# A minibinder against a Knr4/Smi1-like protein

A tryptophan projects from a helix of the target, a bacterial Knr4/Smi1-like domain-containing protein, at a site that also includes a tyrosine, nonpolar loop residues and many charged side chains. The binder is an 84-residue miniprotein. All structures here are models, and every statement about binding is a prediction drawn from them rather than a measurement.

Target sequence: MIEVDKKSIVYPLPSNERIADFEKAYRIEFPSEYKDFLKKYNGATLLTNILKIRDFEYIVERFLCLLDEPNENKIDGWYDLSVVLTQLDDRLIEDEDMVGMNIIPIASMFAGNFICLDYRNNSDPEIVIWFHEESGEFSPVTDKIADSINDFFNMLSKD

Starting binder sequence: GLPFVLRLKVREYDVKIRRFFDKLDDDYDYLVVVEGDDPLDGAVLQRRIRKALKAEVEPDEDEEEKARRVVEEVIEEFEEELAQ

Predicted complex (target, then binder):
């Protein structure tokens, strides 16, 4: 069960219309639990920010946010979904001819890595880590960590 | 038609537009990427350009001509807003 640091929530919260606009622009459909998270906790840091996988422990730094005007928030705008997608660009896609985005970052980790929704194999996305140092243009390197966003949320713990 | 990619440079912005046919809407849609000195401004421009491209209806206008005109108009308007 996730616990959110309420002081970290980024306002204004995205409307249903803003979320739908993003989904259409990038040709994806977000899981309903992730849309609920955006509408309640946009861009927040979790108190339950520890991800344990086998013998490895990772820290989820914060979730990305969805803003109407990222340039009006010079701090949190850098964590806007579209801004991050554009900054990573071709390092998130496998094929130059691909239309749309199939790996969508949703939370930042240290060392420039991201927790992502992975649509490459299914319209119901898996959850992966995208690795900054190993990924190149048209060569994303990822590791699957959960079958769904709900499973991912249930993996998170304190300390 | 066929999907195509158009790359433009307008002022300090590099704009990549990929046009595709959206079967659900039975109409064209666009994936727009804007790179410039400020990625936050780029994100705003990407949305505005896409919306302007979708709203624009000009018979007999070539798609490249439409894209250049729309991108130039949107960026000019944006820069005027920043100057205020």

Each round mutates the current lead, initially the starting binder, and is compared with it. Mutations are always in the binder.

## Helix 1 and its neighbors

Round 1 combines D25E and R47D. Binder loop residue D25 forms a salt bridge with target K24. R47, in helix 1, bridges to target D21, hydrogen bonds to the backbone of target D68 and rests against the like-charged target R18. Predicted binding is weaker, and the lead is unchanged. E25 keeps its salt bridge, but D47 gives up the arginine's contacts and puts a negative charge near D21. That repulsion is a plausible cost, even though binder K51 now pairs with D21.

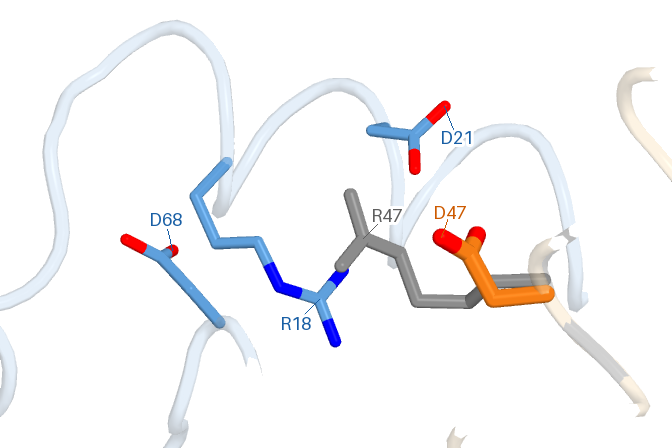
R47D beside target R18, D21 and D68, with the old side chain in gray, the new one in orange and target residues in blue. Throughout, dashed lines are the polar contacts of just the one model drawn; a bond that most other predictions lack is treated as absent in the text.

Round 2 makes F20Y, L40K and R47D. Binder F20, in strand 2, lies against target R27 and V99. L40, in helix 1, nestles among target P70, N71, K74, G77 and W78, while R47 makes the contacts described above. The variant scores below the lead and is set aside. The binder shifts: Y20 loses V99, D47 has no lasting partner, and binder D38 loses its salt bridge to target K74. K40 still reaches W78, but a charge may suit this largely nonpolar surface poorly.

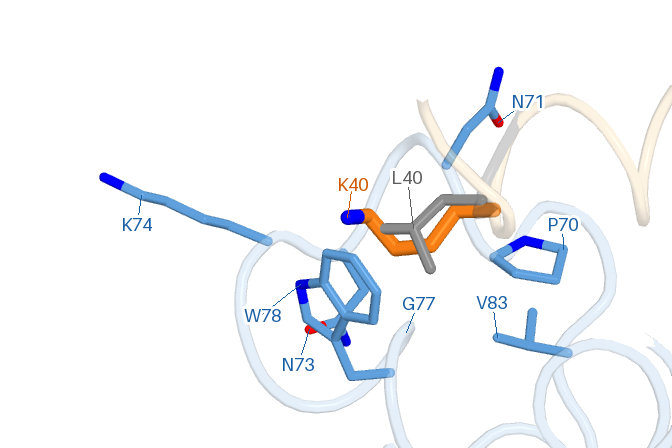
L40K among target P70, N71, K74, G77, W78 and V83.

In round 3 the mutations are D41E and R47F, both in helix 1. D41 hydrogen bonds to target N71, and R47 links target D21 and D68. The pair is predicted to destabilize the complex severely and is dropped. E41 only grazes N71. F47 finds nonpolar contacts with target R18, F22, A25 and Y26, but the salt bridges from positions 47 and 50 to D21 both disappear. The added ring contacts apparently cannot repay the lost polar ones.

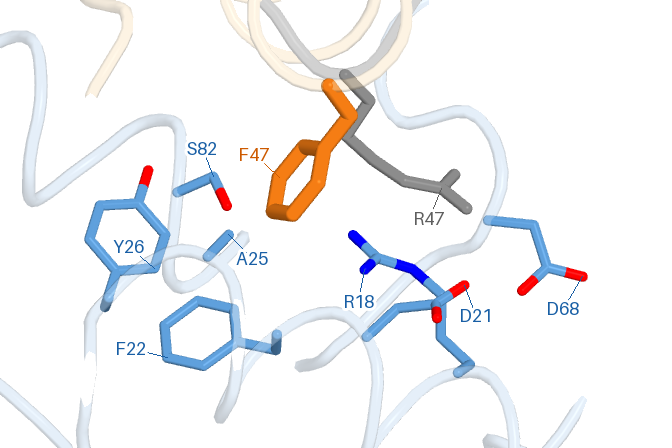
R47F with target R18, D21, F22, A25, Y26 and D68.

## Strand 3 and the start of helix 1

Round 4 pairs L31F with D41N. Binder L31, in strand 3, touches target Y26, and D41 has its hydrogen bond to target N71. The combination is predicted to be advantageous and becomes the current lead. F31 keeps Y26 and extends to target V99, G100 and M101, while N41 preserves the hydrogen bond without a charge. The ring probably covers this nonpolar patch more fully, although removing a negative charge near an acidic target could also help.

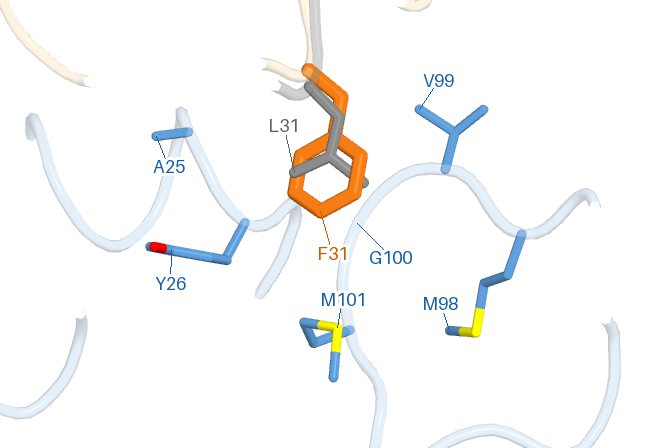
L31F beside target Y26, V99, G100 and M101.

Round 5 tests P39A alone. This helix 1 proline sits against target W78 and Q87. The variant is predicted to bind more weakly, so proline stays. Alanine retains Q87 but no longer reaches W78. Proline rings stack well on aromatic faces and also stiffen the start of a helix, and either loss could explain the result.

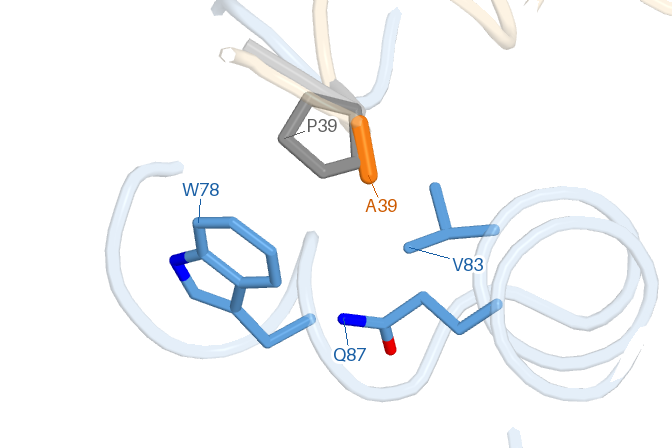
P39A near target W78, V83 and Q87.

## Charged contacts and the adjoining strands

Round 6 introduces D25E, R47S and K54A. Binder D25 pairs with target K24, R47 engages target R18, D21 and D68, and K54 in helix 1 holds its positive charge near target K24. Predicted binding is about the same, and the lead is retained. E25 and A54 make no lasting contact, S47 only brushes D21, and binder F31 loses target M101. Relief of like-charge pairings at positions 47 and 54, with a new bridge from binder D22 to target R27, may offset the losses. R47 is therefore replaceable in at least one setting.

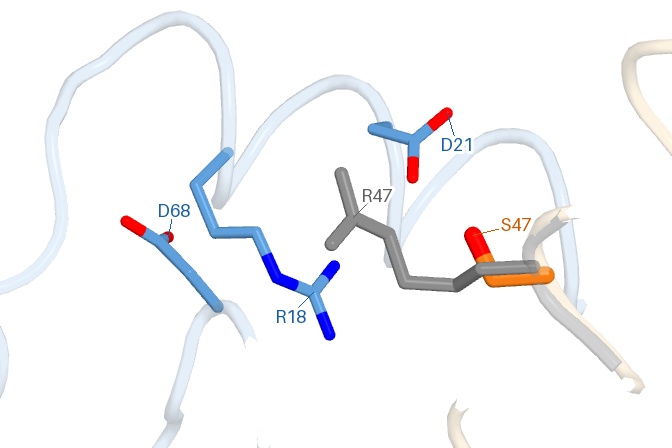
R47S with target R18, D21 and D68.

Round 7 brings V34H and R47G. Binder V34, in strand 3, has only marginal contact with target T86, whereas R47 has its salt bridge and backbone hydrogen bond. Together they are predicted to be damaging and are not kept. H34 remains marginal and G47 has no stable partner, although binder A43 gains target S82. Glycine may loosen the helix, and the arginine's contacts are lost here while K54 remains beside target K24.

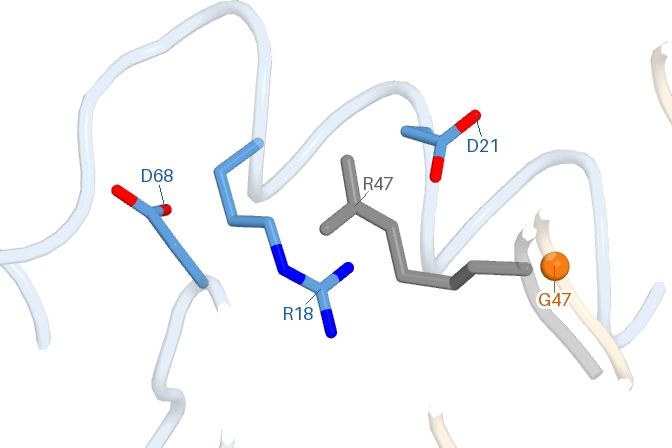
R47G with target R18, D21 and D68.

The mutations of round 8 are D22W and F31S. Binder D22, in strand 2, forms a salt bridge with target K24, and F31 covers target Y26 and V99 through M101. Predicted binding is much weaker, leaving the lead in place. W22 leans on target R27, neither it nor binder D25 bridges to K24, and S31 scarcely reaches V99 and G100. Together with round 4, this suggests that position 31 needs nonpolar bulk, though the lost salt bridges may contribute too.

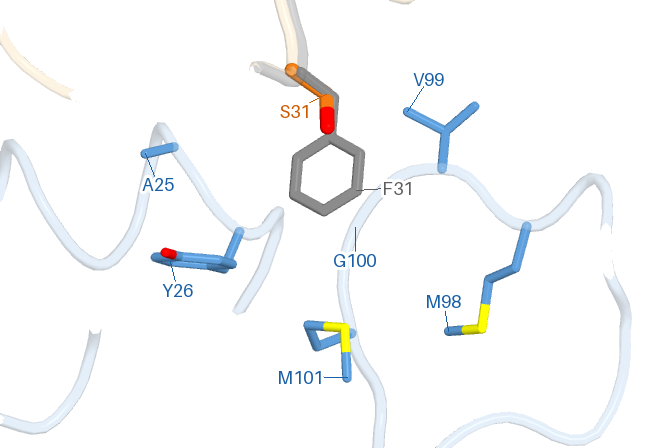
F31S beside target Y26, V99, G100 and M101.

Round 9 is the single mutation R50A. This helix 1 arginine bridges to target D21 and lies along target A25. The variant scores below the lead and is discarded. Alanine maintains neither contact, which suggests that the arginine's charge and reach are useful here.

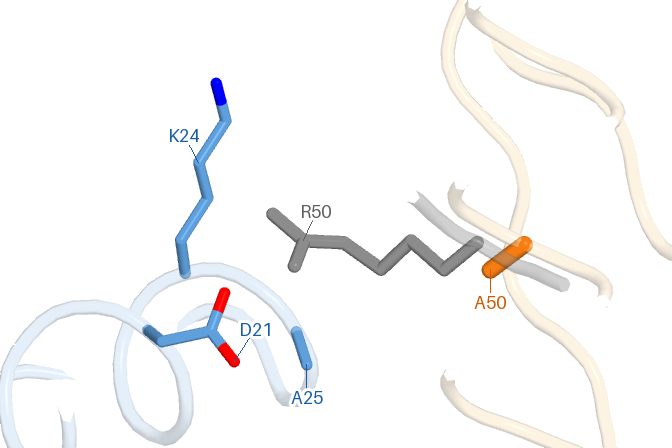
R50A near target D21, K24 and A25.

## The periphery and the sheet

Round 10 makes L24K in a binder loop, where the leucine has no consistent contact with the target. The mutation is predicted to stabilize the complex and is carried forward. The lysine also lacks a consistent partner in this model, so direct contacts do not explain the gain. Longer-range attraction to the acidic target is one possibility.

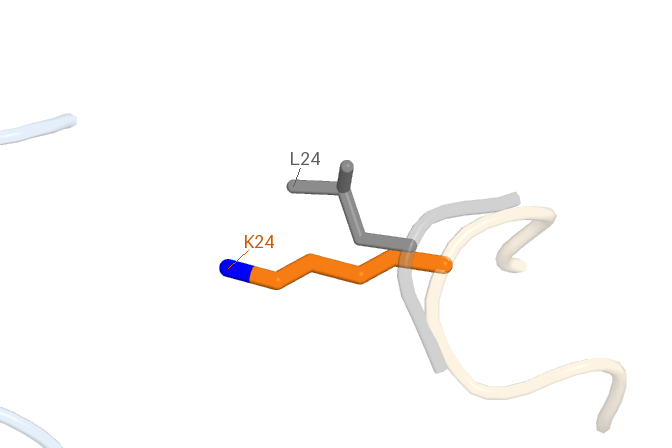
L24K, with no target residue close enough to be drawn.

Round 11 combines F20M, V33L and A43N. Binder F20 lies against target R27 and V99. V33 in strand 3 grazes target T86, and A43 in helix 1 skims target P70, S82 and V83. The set is predicted to be highly damaging and is rejected. No reliable binding arrangement emerges, so new contacts cannot be assigned. Losing the ring or crowding the interface with larger residues at 33 and 43 could each be responsible.

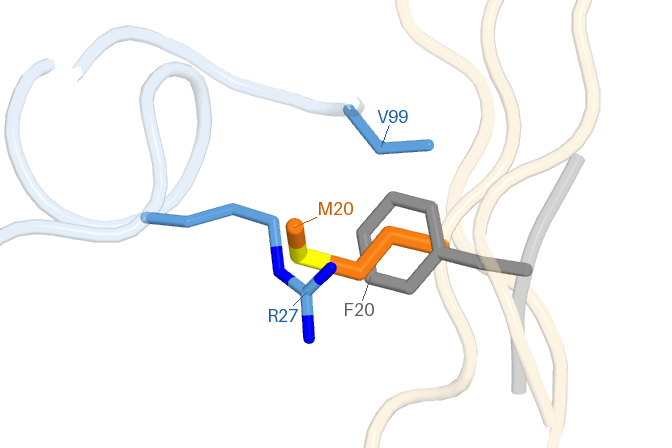
F20M near target R27 and V99, with the variant laid onto the earlier design's pose.

Round 12 tests E76D in binder helix 2, where the glutamate does not engage the target. It is predicted to be tolerated, and the lead stays as it is. Aspartate also makes no lasting contact, as fits a conservative change away from the interface.

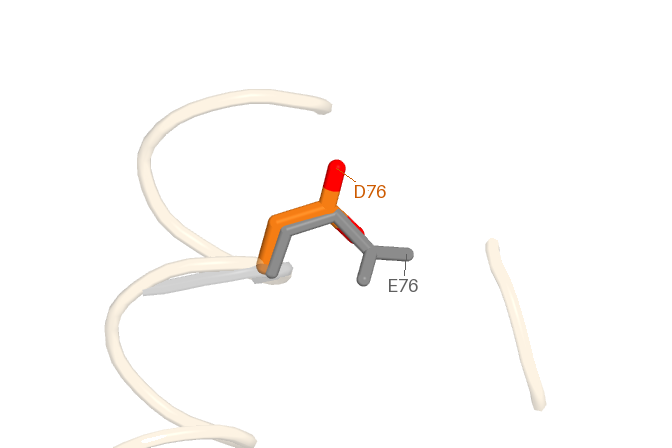
E76D, with no target residue within drawing range.

Round 13 joins E35L and K51A. Binder E35, in strand 3, sits near the like-charged target D89, and K51 in helix 1 is at the fringe of target D21. Predicted binding is essentially unchanged, and neither mutation is adopted. L35 removes the repulsion and meets target T86, but A51 has no partner and binder D38 loses its bridge to target K74. Gains and losses may cancel.

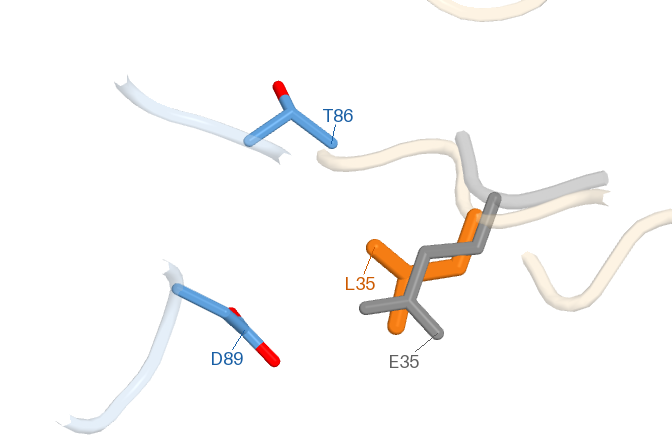
E35L beside target T86 and D89.

Round 14 makes F20Y, E35K and E80A. Binder F20 contacts target R27 and V99, E35 faces target D89, and E80 in helix 2 has no regular target partner. The variant is predicted to bind more tightly and becomes the current lead. Y20 keeps both contacts, and A80 remains uninvolved. K35 lies against target T86 and forms a salt bridge with D89. Turning repulsion into attraction is the likeliest explanation, though no variant isolates it.

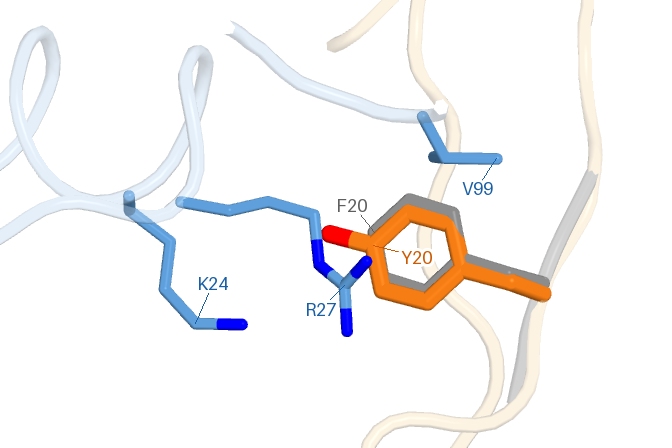
F20Y with target K24, R27 and V99.

Round 15 introduces Y20E, K35Y and P39V. Binder Y20 rests on target R27 and V99, K35 engages target T86 and D89, and P39 meets target W78 and Q87. The variant scores far below the lead and is not retained. Its placement is too uncertain to describe contacts. An aromatic ring, a complementary charge and the proline are removed at once, so the loss cannot be assigned to any one of them.

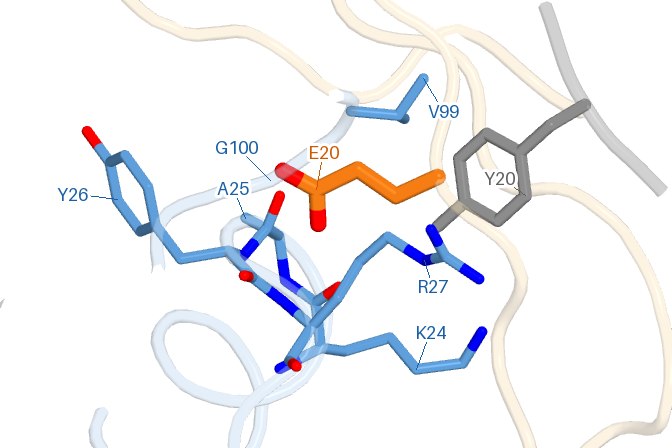
Y20E near target K24, Y26, R27 and V99, with the variant superimposed on the earlier design's pose.

## The resulting complex

The best design is that of round 14, carrying F20Y, L24K, L31F, E35K, D41N and E80A. It is predicted to bind much more tightly than the start, with a confidently modeled interface. In this model binder K24 does form a salt bridge, with target E29, which offers a possible reason for round 10.

Final binder sequence: GLPFVLRLKVREYDVKIRRYFDKKDDDYDYFVVVKGDDPLNGAVLQRRIRKALKAEVEPDEDEEEKARRVVEEVIEEFEAELAQ

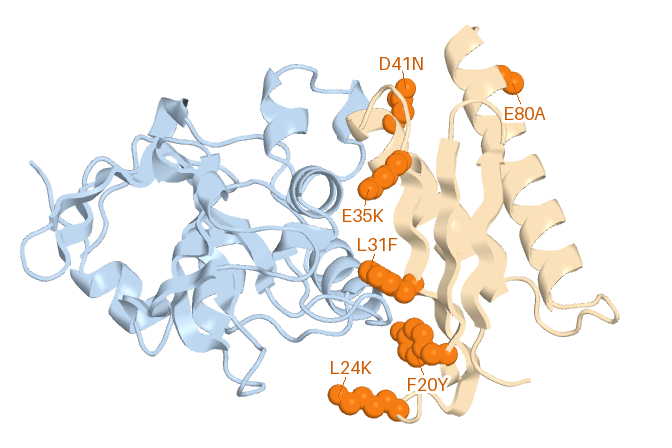
The final complex, with the target in pale blue, the binder in pale orange and side chains that differ from the start as orange spheres.

## What the target wants

The predictions favor nonpolar contact at two patches. One takes a phenylalanine at binder position 31, against target Y26 and V99 through M101, with an aromatic residue at 20 beside target R27 and V99. The other, around target W78, suits binder P39 and L40, with N41 hydrogen bonding to target N71.

Around these patches, the models favor complementary charges: binder R50 for target D21, K35 for target D89, a lysine at 24 near target E29, and acidic residues at 22 and 25 for target K24. Arginine is the best-supported choice at 47, although serine is tolerated in one combination.

The predictions disfavor trimming P39 or R50 to alanine. With less certainty, because other mutations accompanied them, they also argue against serine at 31, lysine at 40, loss of the ring at 20, and aspartate, phenylalanine or glycine at 47.